A lysine on one strand of the target, a DUF6916 domain-containing protein from Pseudoalteromonas, is surrounded by four light-chain residues of the starting antibody Fv. All structures and binding outcomes described here are computed predictions, and none comes from an assay.

Target sequence: MEKFNYDNLLGIVGSKAKVSAEQGGTELTIDAVERTSLHGNQWDAFCVVMKGSEDCPLMQGTYTLKHDAFDSVELLISPNSSTEYEIHVSRKIAN

Starting design: VH: QVQLVQSGAEVKKPGSSVKVSCKAFGGSINDFAISWVRQAPGQGLEWMGRIIPARGTTNYAQKFQGRVTLIADKSTNTAYMELSSLRSEDTAVYYCAGLRNTLPLLIIYIWGQGTMVTVSS VL: DIQMTQSPSSLSASVGDRVTITCRASQGIEFSLAWYQQKPEKAPKSLIYAADFLLSGVPSRFSGSGSGTDFTLTISSLQPEDFATYYCQQYDSFPRTFGGGTKVEIK

The two are predicted to dock like this:
Amino acid sequence: MEKFNYDNLLGIVGSKAKVSAEQGGTELTIDAVERTSLHGNQWDAFCVVMKGSEDCPLMQGTYTLKHDAFDSVELLISPNSSTEYEIHVSRKIAN
Amino acid sequence: QVQLVQSGAEVKKPGSSVKVSCKAFGGSINDFAISWVRQAPGQGLEWMGRIIPARGTTNYAQKFQGRVTLIADKSTNTAYMELSSLRSEDTAVYYCAGLRNTLPLLIIYIWGQGTMVTVSS
Amino acid sequence: DIQMTQSPSSLSASVGDRVTITCRASQGIEFSLAWYQQKPEKAPKSLIYAADFLLSGVPSRFSGSGSGTDFTLTISSLQPEDFATYYCQQYDSFPRTFGGGTKVEIK
Repeated sequence: MEKFNYDNLLGIVGSKAKVSAEQGGTELTIDAVERTSLHGNQWDAFCVVMKGSEDCPLMQGTYTLKHDAFDSVELLISPNSSTEYEIHVSRKIAN
Repeated sequence: QVQLVQSGAEVKKPGSSVKVSCKAFGGSINDFAISWVRQAPGQGLEWMGRIIPARGTTNYAQKFQGRVTLIADKSTNTAYMELSSLRSEDTAVYYCAGLRNTLPLLIIYIWGQGTMVTVSS
Repeated sequence: DIQMTQSPSSLSASVGDRVTITCRASQGIEFSLAWYQQKPEKAPKSLIYAADFLLSGVPSRFSGSGSGTDFTLTISSLQPEDFATYYCQQYDSFPRTFGGGTKVEIK
């Protein structure tokens, strides 16, 4: 069961997730979860907006995210700024 | 390998100002968030403030607001902490500390060696 | 300001002992907590970030745990070079604040 989904994430907006790569870790706050224009009958699609510290900006990359609500997932994180990031998810809906 | 090297010890009179330098070697000061922390003799650590040199943004502890100024000079690769209206209770070792995220996600957090500032008549 | 309370303020232990130091925040900080080691007459050294992430070069006998308001630093097998004072620090909000420190002495 995929736990990194729209409803689960919406329920934890405002909480922090741990973000790690092979040699270190930091944290990001889940700021918003929004349906994207791709979302519909064929695609389950959403965007997660996350906020981080100005002190430790992340570069674009694939990271492991952890939170009790979704356990662990590897995702591409794309910075919008030194403190704001987006994760885009699109999953084909089985019919 | 990045290092932060601070200026030497200073003896100051009450009412004067001190400016402590923190120079980066082996990397750019612009890659760091620079915090300033002091430690009075026999006491714990006290956070004073932080500067992001690349952006010029600062945050000061309210206790020091109006007396502390944090500066970064990109041309000399040096951060500065200036503390004005010195009092005897400002006698402490002053540290700079640099926090940087590198690729891949690797947190680097390094400290300068400290600068003793003694305020006495 | 978020107050950080460390306990104990000091302890003595033998080489090889398991040592636990606690840190309590006056309000929830989730896991925005760091641990530092300071030896006499030396600058602090950063040990742990995000409550449990060990920084590069820190011996694996050090570990951190906790979230919310209650945190621990554990040294699984105390070594002679671990004689130091340990500080926690929250970075959830400004101003950043330190705990009062825990001095670890080797018997």

HC and LC mark the binder's heavy and light chains, each numbered sequentially rather than by an antibody scheme. That lysine, target Lys16, faces the LC together with Lys18 and Glu27. CDR-H2 meets the target's acidic loop at Glu54 and Asp55, while CDR-H3 covers a patch that includes target Gly24, Gly25, Leu58, Met59 and Tyr63. Each round starts from the baseline, the best design so far.

## Round 1

The edits are HC Arg50 to Lys, HC Leu105 to Met, LC Phe31 to Tyr and LC Phe53 to Val. Predicted affinity is diminished, and the starting design remains the baseline.

Beforehand, HC Arg50 forms salt bridges with target Glu54 and Asp55, HC Leu105 lies against target Leu58 and Tyr63, and both phenylalanines touch target Lys18. The variant cannot be placed reliably, so its contacts offer no explanation.

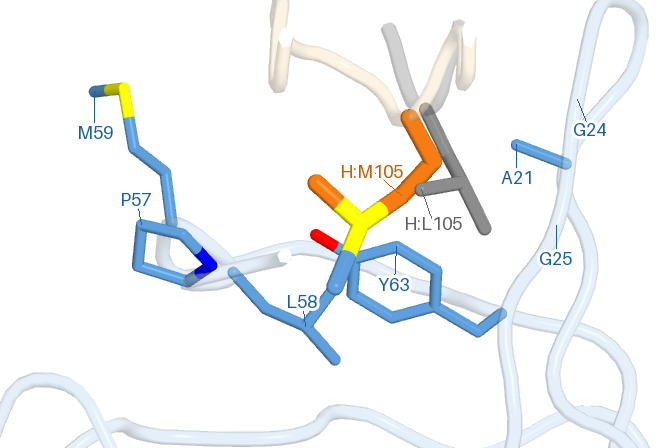
HC Leu105 to Met, with the old side chain gray, the new one orange, and target residues including Leu58, Met59 and Tyr63 blue. Only one of the repeated predictions is pictured each time, with dashes for its possible hydrogen bonds; some don't hold up in repeat predictions, and the text doesn't count them.

## Round 2

There is reason to expect that HC Leu105 to Phe with LC Glu30 to Gln makes binding much stronger. Both edits enter the baseline.

In CDR-H3, the leucine touches a broad patch including target Val19, Gly25, Leu58 and Tyr63, whereas the phenylalanine rests on target Met59. Its neighbours adjust: HC Asn101 gains a hydrogen bond to the target Gly25 backbone, HC Thr102 meets target Pro57, and HC Leu103 moves from target Met59 to Val19. LC Gln30 keeps the hydrogen bond to the target Lys16 backbone and adds contact with Ser15. A better-seated CDR-H3 may contribute, but neither edit is tested alone.

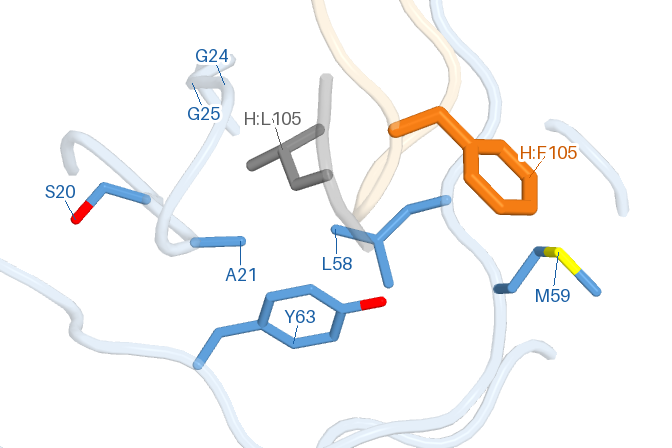
HC Leu105 to Phe, with target Gly25, Leu58, Met59 and Tyr63.

## Round 3

Binding to the target under HC Ile52 to Lys is predicted to be impaired, and the baseline stands.

The CDR-H2 isoleucine lies against target Glu54 and Asp55. Lysine still touches Asp55 and hydrogen-bonds to the Glu54 backbone, but HC Arg55 loses its contacts with Glu54, including the salt bridge. Another positive charge beside two arginines probably competes for the same acidic partner.

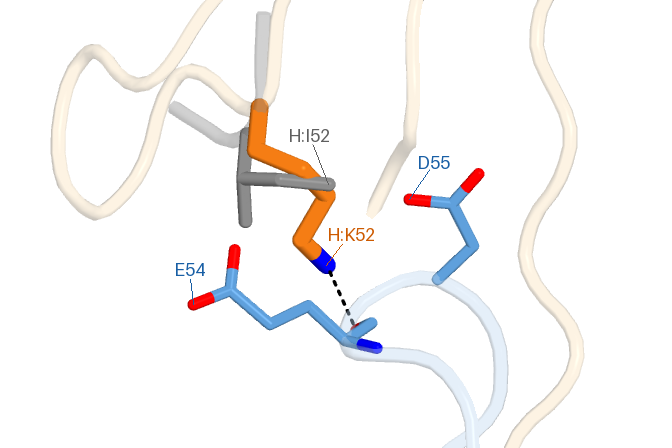
HC Ile52 to Lys, with target Glu54 and Asp55.

## Round 4

With LC Phe53 to Glu, the modelled complex seems more tightly bound, and the edit is carried forward.

The CDR-L2 ring touches only target Gly24. Glutamate instead lies along target Lys18 and forms a salt bridge with it, as LC Asp52 does. Several HC contacts also shift, but charge complementarity around this lysine is the likeliest source of the gain.

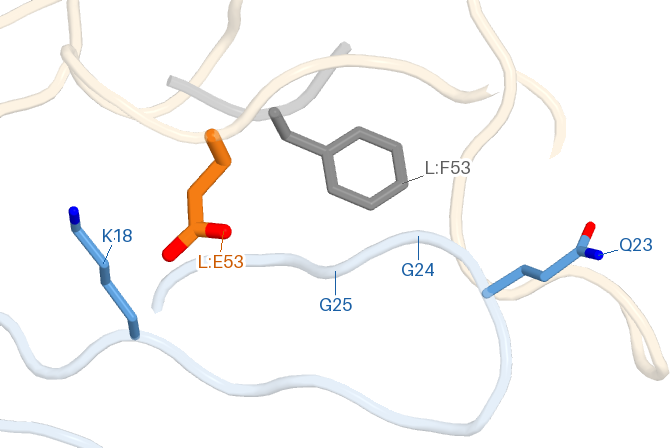
LC Phe53 to Glu, with target Lys18, Gln23, Gly24 and Gly25.

## Round 5

If we introduce HC Arg55 to Tyr, LC Gln30 to Tyr, LC Ser32 to Ala and LC Asp52 to Ser, we see much looser predicted binding. None is kept.

In the baseline, HC Arg55 pairs with target Glu54 and LC Asp52 with target Lys18. LC Gln30 hydrogen-bonds to the target backbone at Gly14 and Lys16, and LC Ser32 to target Lys16 and Glu27. No dependable pose emerges, although removing two paired charges and a bonded hydroxyl is plausibly costly.

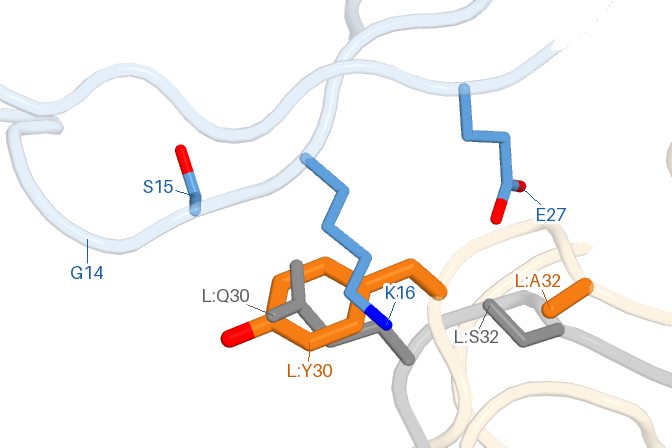
LC Gln30 to Tyr and LC Ser32 to Ala, with target Gly14, Ser15, Lys16 and Glu27.

## Round 6

Under HC Leu106 to Phe, LC Ser32 to Asn, LC Tyr49 to Phe and LC Arg96 to Lys, computed binding is far worse. The baseline is unchanged.

HC Leu106 and the framework residue LC Tyr49 both cover target Gly24 and Gly25 in the baseline, and LC Arg96 pairs with target Asp55. The edits look conservative, yet they alter bulk, reach or hydrogen bonding there and at LC Ser32. The variant's placement is too uncertain to identify a cause.

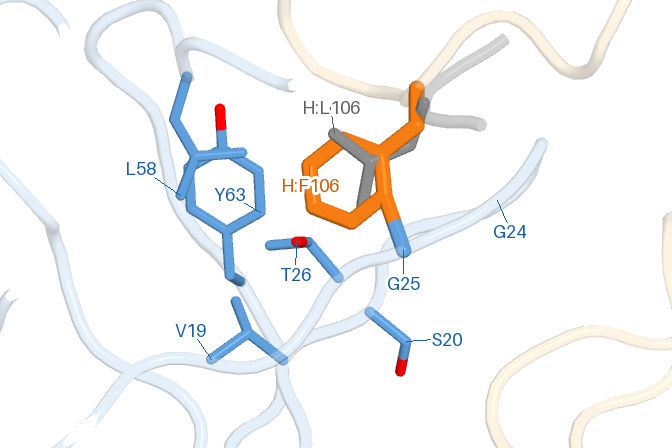
HC Leu106 to Phe, with target Ser20, Gly24, Gly25 and Tyr63.

## Round 7

The edits are HC Arg55 to His, HC Asn101 to Pro, LC Tyr49 to Lys and LC Asp92 to Gly. Predicted affinity is greatly diminished, and all are dropped.

The set replaces salt-bridge partners of target Glu54 and Lys16, along with the tyrosine bonded to the target Gly25 backbone. Proline might also distort CDR-H3 where the asparagine touches target Cys56. These remain possibilities, since no reliable pose is obtained.

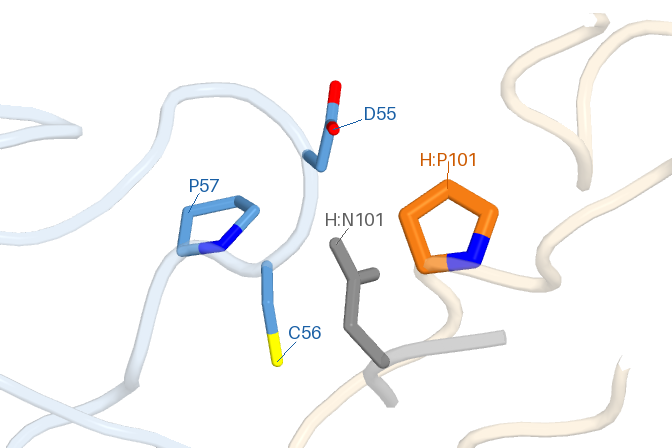
HC Asn101 to Pro, with target Asp55, Cys56 and Pro57.

## Round 8

There is reason to expect that HC Leu106 to Gln with LC Tyr49 to Thr makes binding neither appreciably stronger nor weaker. The baseline stays.

Both old side chains cover target Gly24 and Gly25. The glutamine only grazes target Gln23, and the threonine makes no lasting contact. Either the old contacts matter little, or gains elsewhere compensate, such as HC Asn101 bonding again to the target Gly25 backbone.

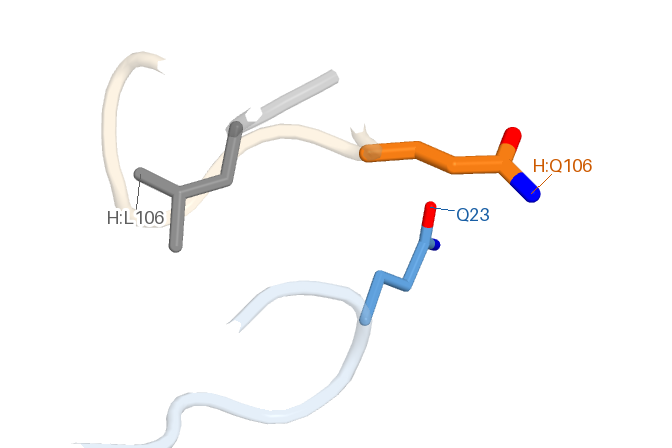
HC Leu106 to Gln near target Gln23, with the old binder superposed on the new pose.

## Round 9

Binding to the target under LC Asp92 to Met is predicted to be severely impaired, so the aspartate stays.

This CDR-L3 residue forms a salt bridge with target Lys16, which the uncharged methionine scarcely reaches. LC Gln30 also loses its hydrogen bond to the target Gly14 backbone. As the edit stands alone, it suggests that this charge pair anchors the LC.

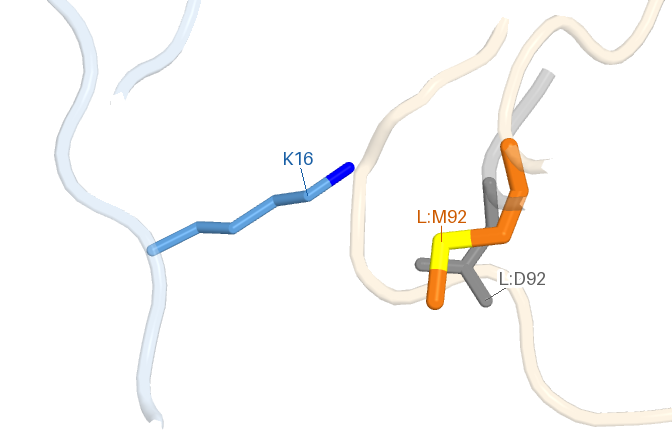
LC Asp92 to Met, with target Lys16.

## Round 10

With HC Ala54 to Leu, HC Arg100 to Tyr, HC Phe105 to Leu and LC Glu53 to Phe, the modelled complex seems far more loosely bound. The set is discarded.

HC positions 54 and 100 have no persistent target contact before or after. HC Leu105 exchanges the ring's contact with target Gln23 for a wider patch including Leu58 and Tyr63, while LC Phe53 trades the salt bridge to target Lys18 for contact with Gly25. These two reversions are the likelier cause, despite the leucine's broader contact.

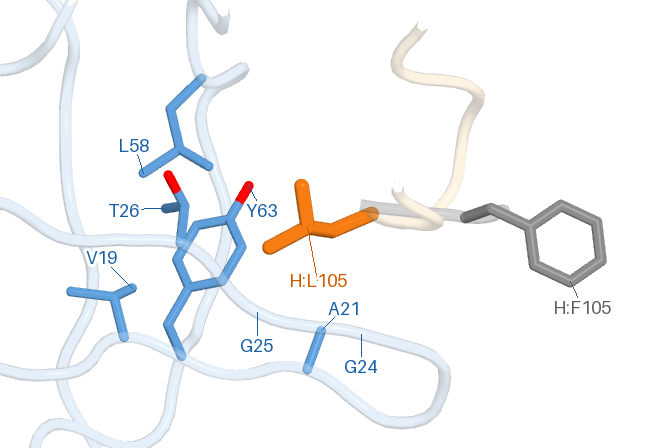
HC Phe105 to Leu, with target Ala21, Gly24, Gly25, Leu58 and Tyr63.

## Round 11

If we introduce HC Ala54 to Leu, HC Arg100 to Tyr, HC Tyr109 to Ser and LC Phe31 to Ile, we see tighter predicted binding. All four join the baseline.

In CDR-L1, isoleucine keeps the ring's contacts with target Lys16, Lys18 and Glu27 but leaves Ala17. None of the three HC positions steadily touches the target, and the contacts do not explain the gain. Two of these edits also appear in round 10, which further implicates the reversions there.

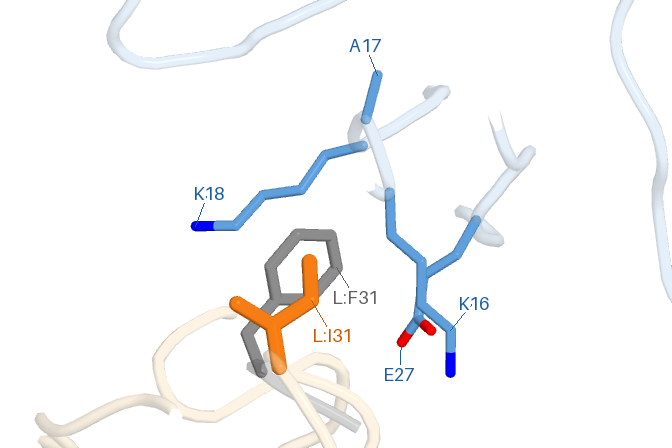
LC Phe31 to Ile, with target Lys16, Ala17, Lys18 and Glu27.

## Round 12

Under HC Thr57 to Ile, LC Tyr49 to His, LC Ala50 to Leu and LC Arg96 to Tyr, computed binding is better. This variant becomes the baseline.

HC Ile57 rests against target Glu54, which threonine only brushes, and HC Arg55 gains a salt bridge there. LC Leu50 adds target Thr26 to the alanine's contacts with Lys18 and Glu27, although LC Ile31 and Tyr91 lose Glu27. LC His49 retains only packing against target Gly25, and LC Tyr96 replaces the salt bridge to target Asp55 with a hydrogen bond. Fuller packing by the aliphatic side chains may outweigh the losses, but no edit is isolated.

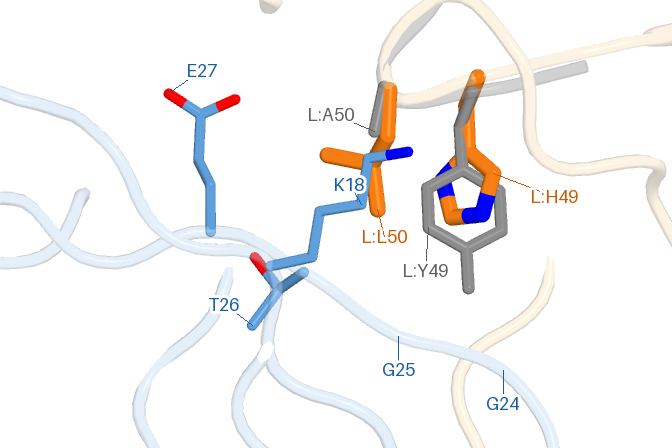
LC Ala50 to Leu and LC Tyr49 to His, with target Lys18, Gly25, Thr26 and Glu27.

## Round 13

The edits are HC Phe105 to Leu, HC Ser109 to Glu, LC Ile31 to Phe and LC Leu50 to Ala. Predicted affinity is sharply diminished, and the baseline holds.

HC Phe105 lies against target Glu22 and shares a main-chain hydrogen bond with Gln23; leucine merely touches Gln23, and HC Ile107 leaves target Gly24 and Gly25. LC Ala50 hardly reaches the three residues that leucine covers. LC position 31 keeps its partners, and HC position 109 still has none. A displaced CDR-H3 and thinner CDR-L2 packing could both contribute.

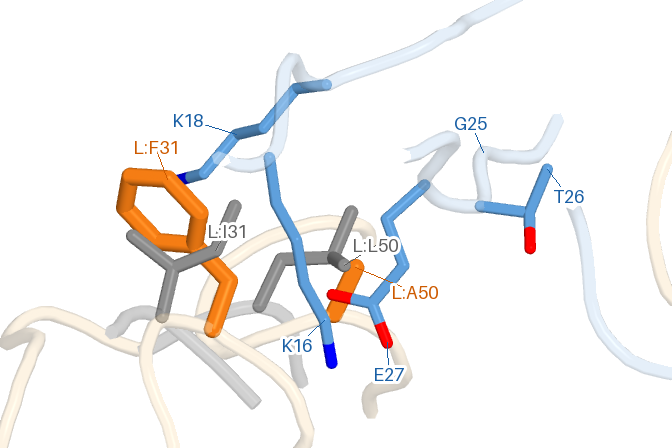
LC Ile31 to Phe and LC Leu50 to Ala, with target Lys16, Lys18, Thr26 and Glu27.

## Round 14

There is reason to expect that LC Ser32 to Thr makes binding much weaker, so the serine is retained.

Serine hydrogen-bonds to target Lys16 and Glu27, whereas threonine makes no stable contact. The pose shifts, and CDR-H3 loses hydrogen bonds to the target backbone at Gln23 and Pro57. Both side chains carry a hydroxyl, so the extra methyl group probably does not fit.

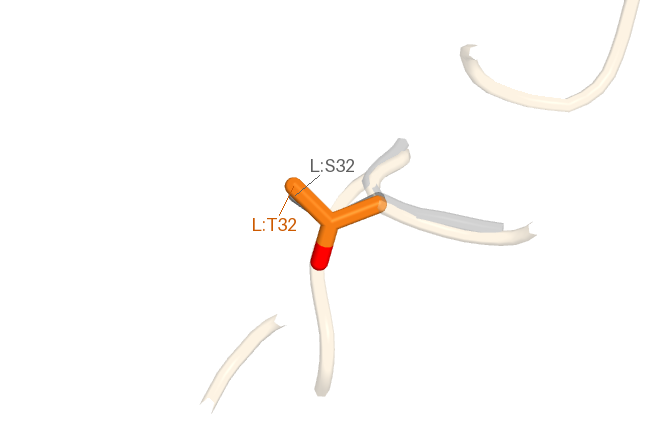
LC Ser32 to Thr, with the old binder superposed on the new pose and no target residue near enough to draw.

## Round 15

Binding to the target under HC Ile52 to Leu, LC Gln30 to Ser, LC His49 to Tyr and LC Leu50 to Ala is predicted to be greatly impaired. None is adopted.

The shorter LC Ser30 lacks the glutamine's hydrogen bonds to the target backbone at Gly14 and Lys16, and LC Ala50 loses target Thr26. HC Leu52 still touches target Glu54, but HC Arg55 loses its salt bridge there and HC Ile57 its packing. LC Tyr49 regains its bond to the target Gly25 backbone, apparently too little to compensate.

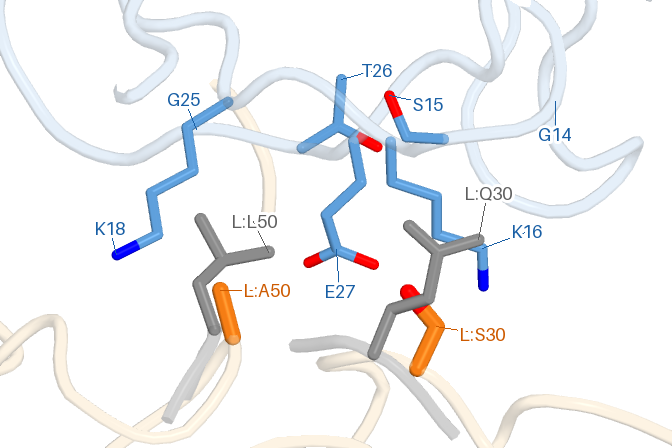
LC Leu50 to Ala and LC Gln30 to Ser, with target Gly14, Lys16, Lys18, Thr26 and Glu27.

## Round 16

With HC Asn101 to Ala, HC Leu103 to Trp, LC Ser32 to Glu and LC Asp52 to Trp, the modelled complex seems far more loosely bound. The baseline is kept.

Beforehand, HC Asn101 bonds to the target Pro57 backbone and HC Leu103 touches target Leu58. The variant has no trustworthy pose, but enlarging LC Ser32 and removing an acidic partner of target Lys18 are plausible liabilities.

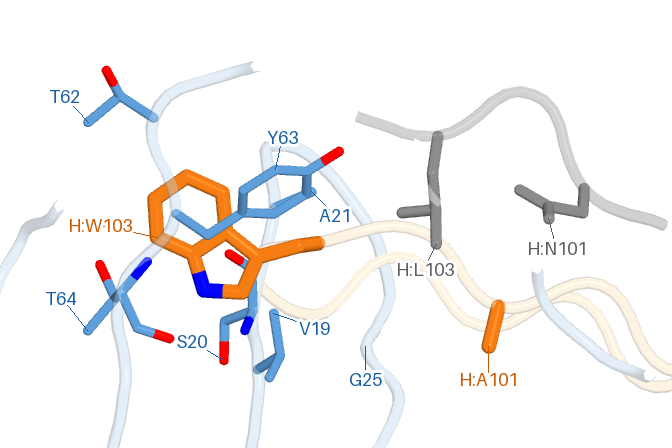
HC Leu103 to Trp and HC Asn101 to Ala, superposed on the earlier design's pose, with target Val19, Ser20, Ala21 and Tyr63.

## The resulting design

The best design is the baseline from round 12, which has a confidently modelled interface and far better predicted binding than the start. It carries HC Leu54, Ile57, Tyr100, Phe105 and Ser109, with LC Gln30, Ile31, His49, Leu50, Glu53 and Tyr96.

Final design: VH: QVQLVQSGAEVKKPGSSVKVSCKAFGGSINDFAISWVRQAPGQGLEWMGRIIPLRGITNYAQKFQGRVTLIADKSTNTAYMELSSLRSEDTAVYYCAGLYNTLPFLIISIWGQGTMVTVSS VL: DIQMTQSPSSLSASVGDRVTITCRASQGIQISLAWYQQKPEKAPKSLIHLADELLSGVPSRFSGSGSGTDFTLTISSLQPEDFATYYCQQYDSFPYTFGGGTKVEIK

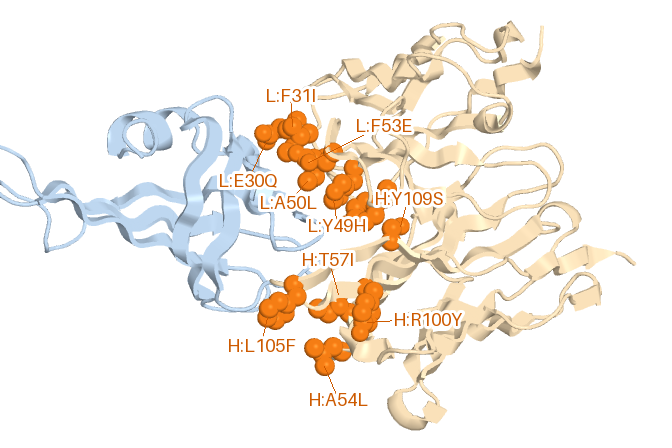
The whole final complex, with the target pale blue, the binder pale orange and side chains that differ from the start as orange spheres.

## What the target wants

The predictions favor acidic partners for the target's two lysines: LC Asp92 for Lys16, and LC Asp52 and Glu53 for Lys18. They also favor a small hydroxyl side chain, LC Ser32, linking target Lys16 and Glu27. Single edits support LC positions 32, 53 and 92 directly. Combined edits suggest glutamine at LC 30 to reach the target backbone, leucine at LC 50 to cover target Thr26, and phenylalanine at HC 105, in a CDR-H3 whose main chain pairs with target Glu22 and Gln23.

At target Glu54 and Asp55, the favored arrangement is HC Arg50 and Arg55 with nonpolar packing from HC Ile52 and Ile57. LC positions 49 and 96 appear more tolerant. The predictions disfavor adding a lysine at HC 52, removing the charge at LC 92, and enlarging LC Ser32 by even a methyl group.